The target is a DUF7718 domain-containing protein from Archaea.

Target sequence: MADRERQQSWSEFLDSKRENILFVRFVFSQDFKSVEEFAVIYVSIMDDKTRQILRYDCSVFEGVHVHQFYKKPLAKKYLKMEKSFDAIEELVRTVREKWAVFLSEFKENRYI

Starting nanobody, numbered sequentially along the chain: EVQLVESGGGLVQAGGSLRLSCVASGIIDRDNVPAWYRQPPGNERDWVATIFALSKAYADSVKGRFTVSRDNAKNTLYLQMNSLEPEDTATYYCWDSNRKIWGQGTLVTVSS

Backbone model:
């Protein structure tokens, strides 16, 4: 359980039926002045399973990238973004605005 | 091969507590978003709780009574169930969204 004091996280429901959840975590740099790692994940509770629809993440060794689970084939795509609070804020806004579009595409591709 | 094995179920009196465990064989990714589900006798499987990093989400019926947690060193997901009621009687399953697998389930029976 490394760096609990540097790790922060929160979540919010994206819809009134509480079936769609945004999860965010990030890890402060050791001097607490910047972001070292983060993840922004959209999860849907559907039928009898929770599904990751979309994940943005980075680590100490890897730049910001996205996993688009709503697409086939699955691919990791690198983004031109810094590891920063501004990046987290932008990605959170993207999910808040477009989660229903991502979900719709996920459901369409399950049968292809 | 990855398997999930639930344990800790049993018979308990209303108002009692149980702690369920779900042990994964193999490495669990930090960005896995596992969940607990339950299936009451003769009913559909219902979502109970989801955890990502330090953030947790719960079904309304269990909020305040159940706590999901995990120990990454042990590849184990926990569900602490307090103030149990007869309507909590169900088979409890863990779900791994990355690997798309269920555990075999552990039965919880709450007597009045």
């Amino acid at each position: 359980m490394a760096d609990r004091e540097r790790q922060q996280s929160w979540s919010e429901f994206l819809d009134s039926k509480r079936e769609n959840i945004l999860f965010v975590r990030f890890v402060f740099s050791q001097d607490f002045k910047s972001v070292e790692e983060f993840a922004v994940i959209y999860v849907s509770i559907m039928d009898d399973k929770t599904r990751q629809i979309l994940r943005y993440d980075c680590s100490v060794f890897e730049g910001v990238h996205v996993h688009q689970f709503y697409k086939k084939p699955l691919a990791k795509k690198y983004l031109k973004m810094e590891k920063s609070f501004d990046a987290i804020e932008e990605l959170v806004r993207t999910v808040r605005e477009k989660w229903a579009v991502f979900l719709s595409e996920f459901k369409e591709n399950r049968y292809i | 091969e990855v398997q999930l094995v639930e344990s800790g179920g049993g018979l308990v009196q209303a108002g009692g507590s149980l702690r369920l465990s779900c042990v994964a064989s193999g490495i669990i990714d930090r960005d896995n978003v596992p969940a607990w589900y339950r299936q009451p006798p003769g009913n559909e499987r219902d979502w109970v709780a989801t955890i990502f990093a330090l953030s947790k989400a719960y079904a309304d019926s269990v909020k305040g009574r159940f706590t999901v947690s995990r120990d990454n060193a042990k590849n184990t997901l926990y569900l602490q169930m307090n103030s149990l009621e007869p309507e909590d009687t169900a088979t409890y399953y863990c779900w791994d969204s990355n690997r798309k697998i269920w555990g075999q389930g552990t039965l919880v029976t709450v007597s009045s």

All structures and binding effects here are model predictions, and experiments might show otherwise.

## Round 1

The predicted effect of L54G, S97A and K100E on binding is positive, and the variant becomes the parent. In CDR3, Lys100 had no stable partner, whereas Glu100 forms salt bridges with target Arg51 and Arg110. Gly54 retains the backbone hydrogen bond to target Ser9, and Ala97 still grazes target Thr50. The new charge pairing is a plausible cause, though no mutation is tested alone.

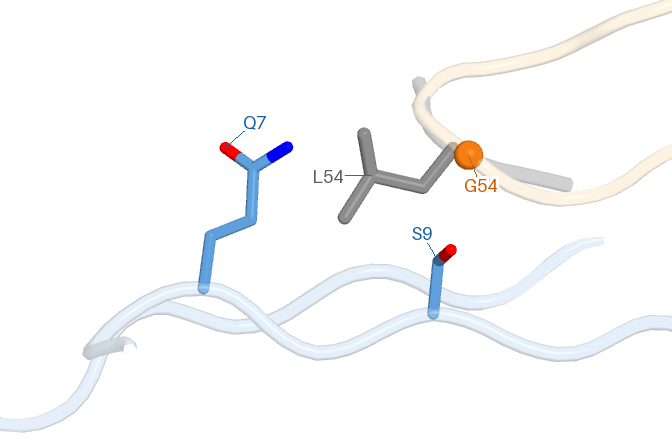
L54G near target Gln7 and Ser9, with the old side chain gray, the new one orange and target residues blue. Here and below, any dashes link polar atoms that lie close in one sampled model; the text follows the consensus of the predictions, so the two can differ.

## Round 2

In this model, D31S appears to leave the binder worse at binding the target, and it is dropped. Ser31 in CDR1 still packs against target Arg55 but cannot keep the salt bridge to target Arg25. That bridge seems to outweigh any repulsion between the aspartate and target Asp57.

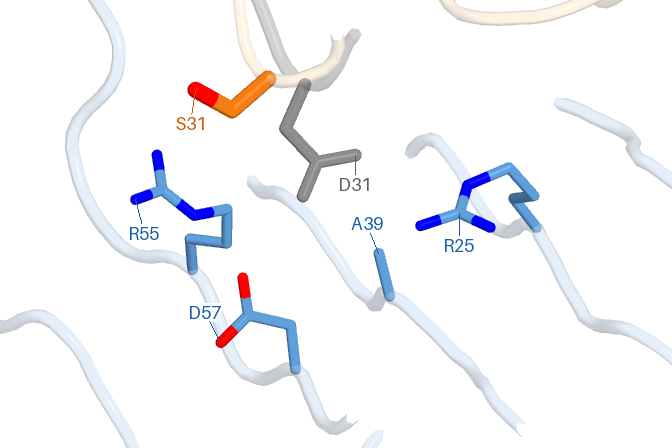
D31S with target Arg25, Ala39, Arg55 and Asp57.

## Round 3

With T50F, F52L and A97P, predicted binding weakens sharply, and the parent stays. No reliable pose emerges, so the cause is uncertain. In the parent, CDR2 residues Thr50 and Phe52 both rest on target Phe23, and resizing them together may spoil that fit.

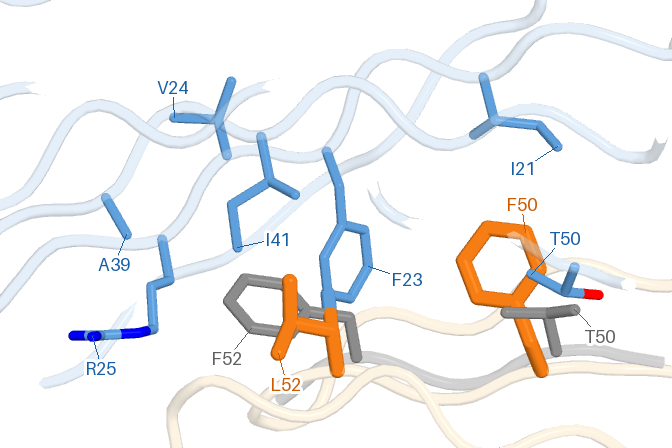
T50F and F52L near target Phe23, Arg25 and Ile41.

## Round 4

With V33F, A97T and N98Q in place, the binder roughly matches the parent in predicted binding, and none is kept. Phe33 preserves the packing on target Ile41 and Val43 and reaches Gln52, while Thr97 packs on target Thr50 and Arg51. Gln98 loses the hydrogen bond that Asn98 made to target Gln52, so gains and losses may cancel.

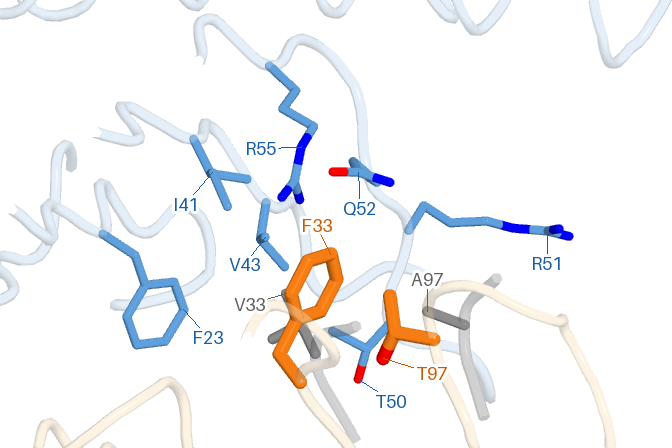
V33F and A97T near target Ile41, Val43, Thr50 and Arg51.

## Round 5

The computed effect of F52Y on binding is positive, and it is carried forward. Tyr52 keeps the ring against target Phe23, Arg25 and Ile41, loses contact with Ala39, and adds a hydrogen bond to Arg25. Tyrosine plausibly suits a hydrophobic patch with a charged edge, although neighboring CDR2 hydrogen bonds also shift, from target Ser11 toward Ser9 and Trp10.

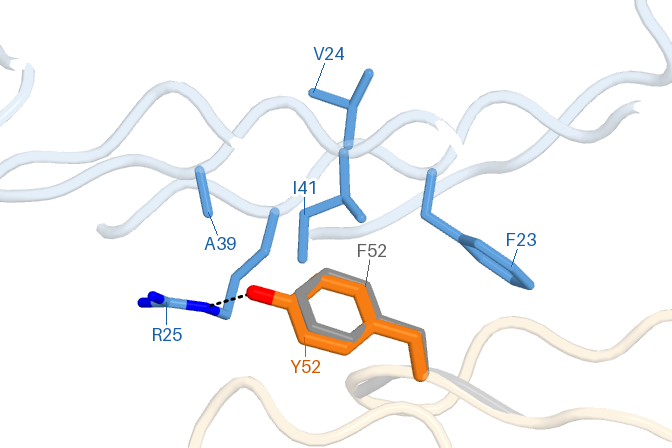
F52Y with target Phe23, Arg25 and Ile41.

## Round 6

In this model, D31E appears to leave binding no better or worse, so Asp31 stays. Glu31 retains the salt bridge to target Arg25 and the contacts with Gln52 and Arg55. Together with round 2, this suggests that charge matters more here than side-chain length.

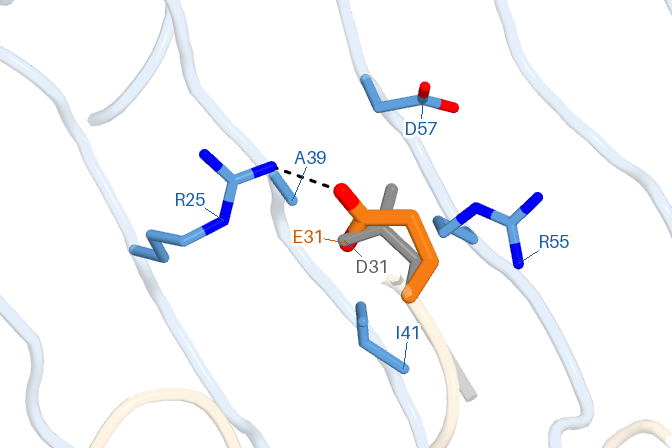
D31E with target Arg25, Arg55 and Asp57.

## Round 7

With D29S, predicted binding holds steady, and the parent is unchanged. Neither side chain makes a lasting target contact at this CDR1 position, which probably explains the tolerance.

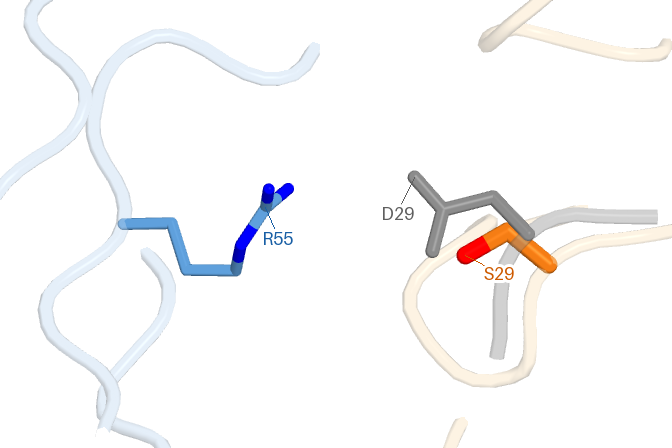
D29S with target Arg55.

## Round 8

With D29N, Y52F and S55I in place, the binder is predicted to underperform the parent by a wide margin, and all are discarded. Asn29 stays clear of the target, and Phe52 gives up the hydrogen bond to target Arg25. Ile55 packs along target Ser9, Trp10, Ser11 and Phe23 without the hydrogen bonds of Ser55. Its branched bulk may sit poorly against that strand, but its share of the loss is not isolated.

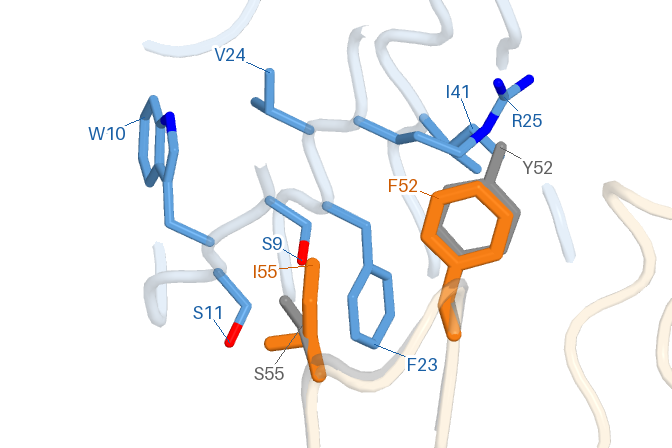
S55I and Y52F near target Ser9, Trp10, Phe23 and Arg25.

## Round 9

The predicted effect of T50W, Y52N and S55F on binding is strongly negative, and the parent is retained. The variant has no dependable pose. All three original side chains touch target Phe23, so removing one ring and adding two others may disrupt a closely fitted surface.

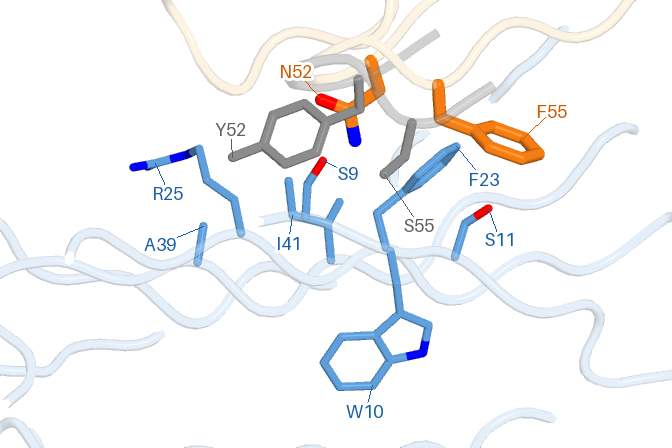
S55F and Y52N near target Trp10, Phe23 and Ile41.

## Round 10

In this model, R30D appears to leave the binder worse at binding the target, and Arg30 stays. The arginine formed a salt bridge with target Glu37 and packed on Arg25 despite their shared charge. Asp30 only brushes target Gln7, and binder Asp31 loses its contacts with target Gln52 and Arg55. In this parent, the swap seems to loosen CDR1.

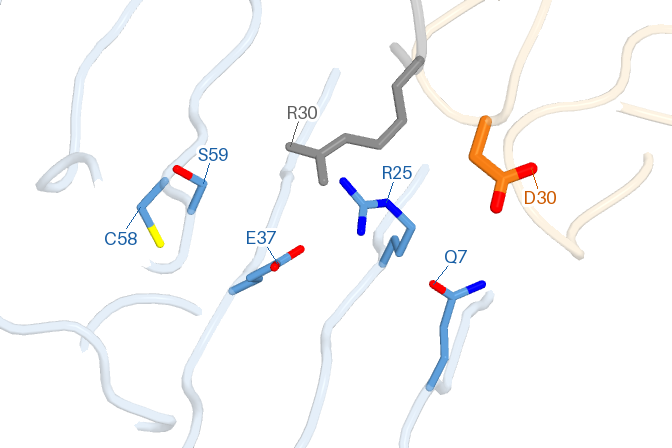
R30D with target Gln7, Arg25 and Glu37.

## Round 11

With A97N, computed binding holds steady, and the mutation is not kept. Ala97 grazed target Thr50, and Asn97 extends this to Arg51 and Gln52, apparently too lightly to matter.

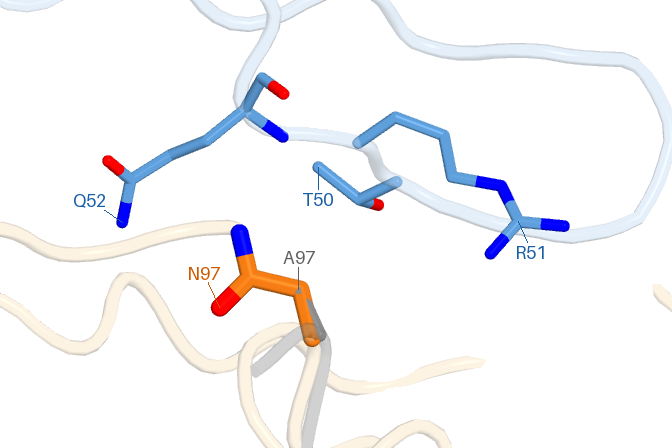
A97N with target Thr50, Arg51 and Gln52.

## Round 12

With D31L, S55T and E100D in place, the binder falls far below the parent in predicted binding and is set aside. No trustworthy pose is available to show why. Leu31 cannot form a salt bridge with target Arg25, Thr55 adds a branch beside the Ser9 strand, and Asp100 shortens the reach toward target Arg51; any could contribute.

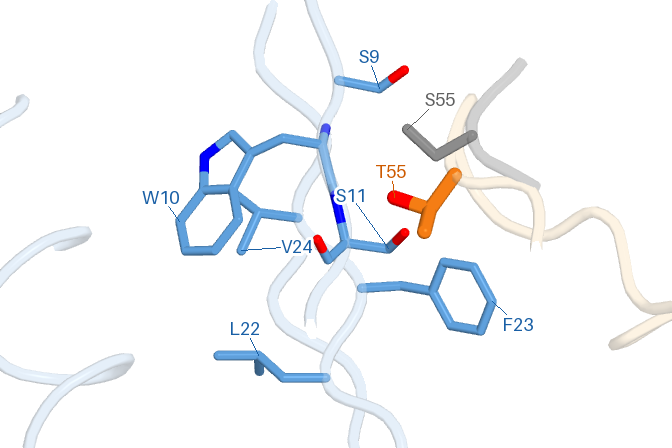
S55T laid onto the parent's pose, near target Ser9, Trp10 and Phe23.

## Round 13

The modelled effect of V33T, Y52L and A97G on binding is negative, so the parent stands. Thr33 gains a hydrogen bond to target Gln52 but leaves Phe23 and Ile41. Leu52 still touches those two residues but loses target Arg25, and binder Arg30 loses its salt bridge. Gly97 changes little. Thinner cover of the hydrophobic patch may contribute to the decline.

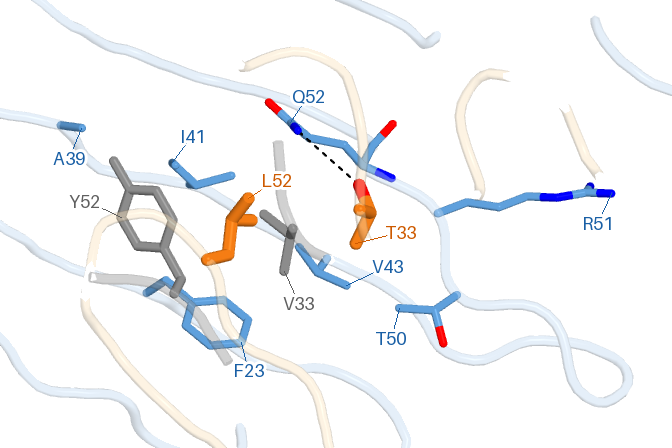
Y52L and V33T near target Phe23, Ile41, Val43 and Gln52.

## Round 14

In this model, S55A appears to leave the binder better at binding the target, and it joins the parent. Ala55 keeps the packing on target Ser9, Trp10 and Phe23 and bonds to Ser9 through its backbone, while binder Tyr52 reaches target Ala39. The serine hydroxyl is apparently dispensable, and a small side chain may let CDR2 settle more closely.

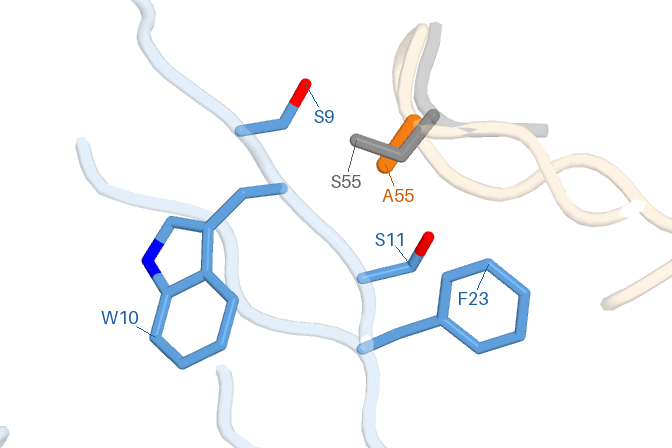
S55A with target Ser9, Trp10, Ser11 and Phe23.

## Round 15

With R30D, P34L and K56A, predicted binding improves, and all three are carried forward. Asp30 trades the salt bridge to target Glu37 for a hydrogen bond to Gln7 and removes a positive charge near Arg25. Residue 34 stays off the interface, and Ala56 keeps the backbone bond to target Ser11. Elsewhere, binder Ala57 gains packing on target Phe13, while Tyr52 loses its hydrogen bond to target Arg25. Because R30D alone was unfavorable in round 10, the gain may come from its companions or the altered parent.

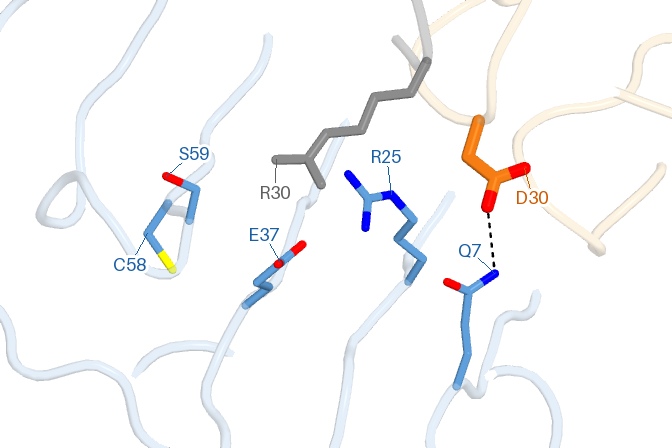
R30D with target Gln7, Arg25 and Glu37.

## Round 16

With A53Q, Y58L and W95Q in place, the binder is predicted to underperform the parent and is not adopted. Gln53 still packs on target Arg25, Leu58 remains peripheral, and Gln95 keeps the tryptophan's contacts with target Lys49 and Thr50. These local contacts explain little, but the variant also loses the salt bridge from Asp31 to target Arg25 and the backbone bond from Ala55 to target Ser9, which may account for the decline.

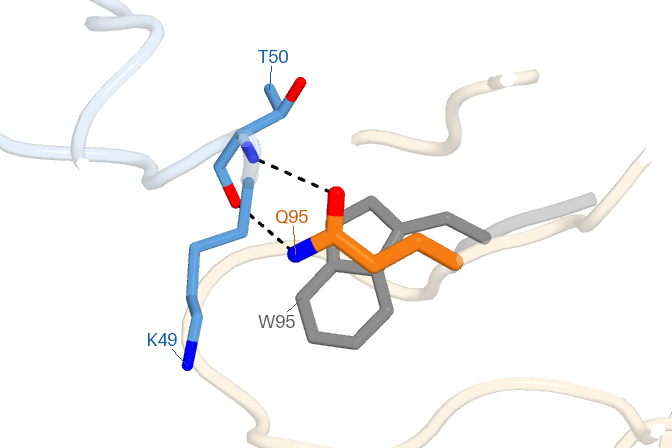
W95Q with target Lys49 and Thr50.

## Round 17

The predicted effect of T50N, Y52D and N98S on binding is strongly negative, and the parent remains. No pose can be assigned with confidence. Asp52 would put a charge where the tyrosine ring covered target Phe23, Ala39 and Ile41, a likely penalty, though the other mutations may share the blame.

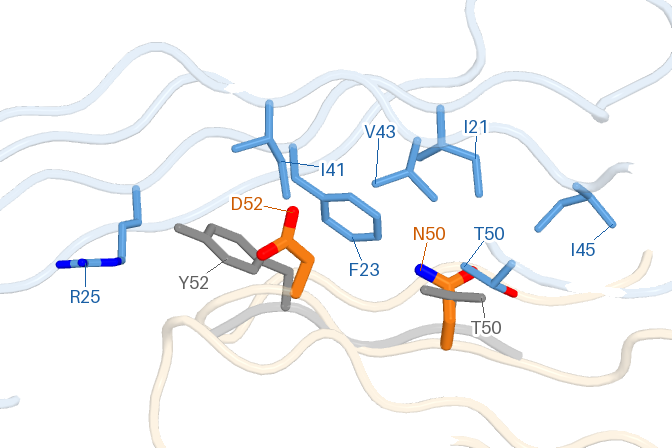
Y52D and T50N laid onto the parent's pose, near target Phe23 and Ile41.

## Round 18

In this model, G54A appears to leave binding essentially unchanged, so Gly54 stays. Ala54 loses the backbone hydrogen bond to target Ser9, while binder Tyr52 regains its bond to target Arg25, possibly in compensation.

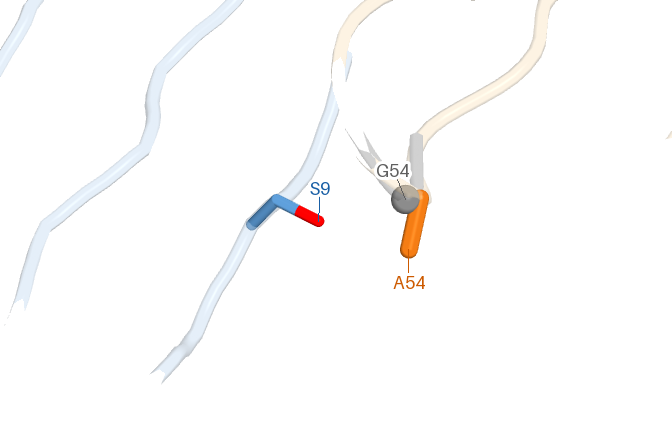
G54A with target Ser9.

## Overall design and target preferences

The best design comes from round 15 and is predicted to bind far better than the starting nanobody, with a confidently modelled interface. It carries R30D, P34L, F52Y, L54G, S55A, K56A, S97A and K100E.

Final sequence: EVQLVESGGGLVQAGGSLRLSCVASGIIDDDNVLAWYRQPPGNERDWVATIYAGAAAYADSVKGRFTVSRDNAKNTLYLQMNSLEPEDTATYYCWDANREIWGQGTLVTVSS

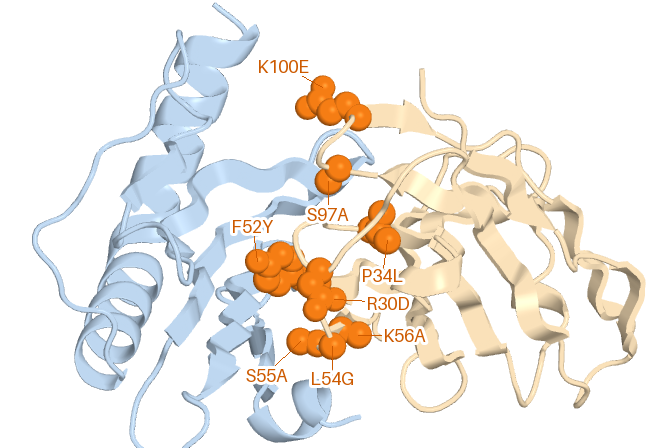
The final complex, with the target pale blue, the binder pale orange and side chains that differ from the start as orange spheres.

The predictions favor an aromatic residue at binder position 52, preferably tyrosine, over target Phe23, Ala39 and Ile41, with threonine at 50 and a hydrophobic residue at 33. They also favor small residues at 54 to 56, especially alanine at 55, where the CDR2 backbone bonds to target Ser9 and Ser11.

Around this core, the preferred designs place an acid at 31 against target Arg25 and glutamate at 100 against target Arg51. Binder Tyr37, Trp95 and Trp102 hold the target segment from Asp48 to Thr50, Trp47 covers target Phe13, Ile21 and Ile45, and Asp60 pairs with target Arg18, though none of these five is tested alone. Positions 29 and 97 tolerate modest changes, and the value of Asp30 appears to depend on context.

The predictions argue against removing the charge at 31. They also disfavor losing the ring at 52, enlarging 50, or placing bulky or branched side chains at 55, although those changes appear only in combination with others.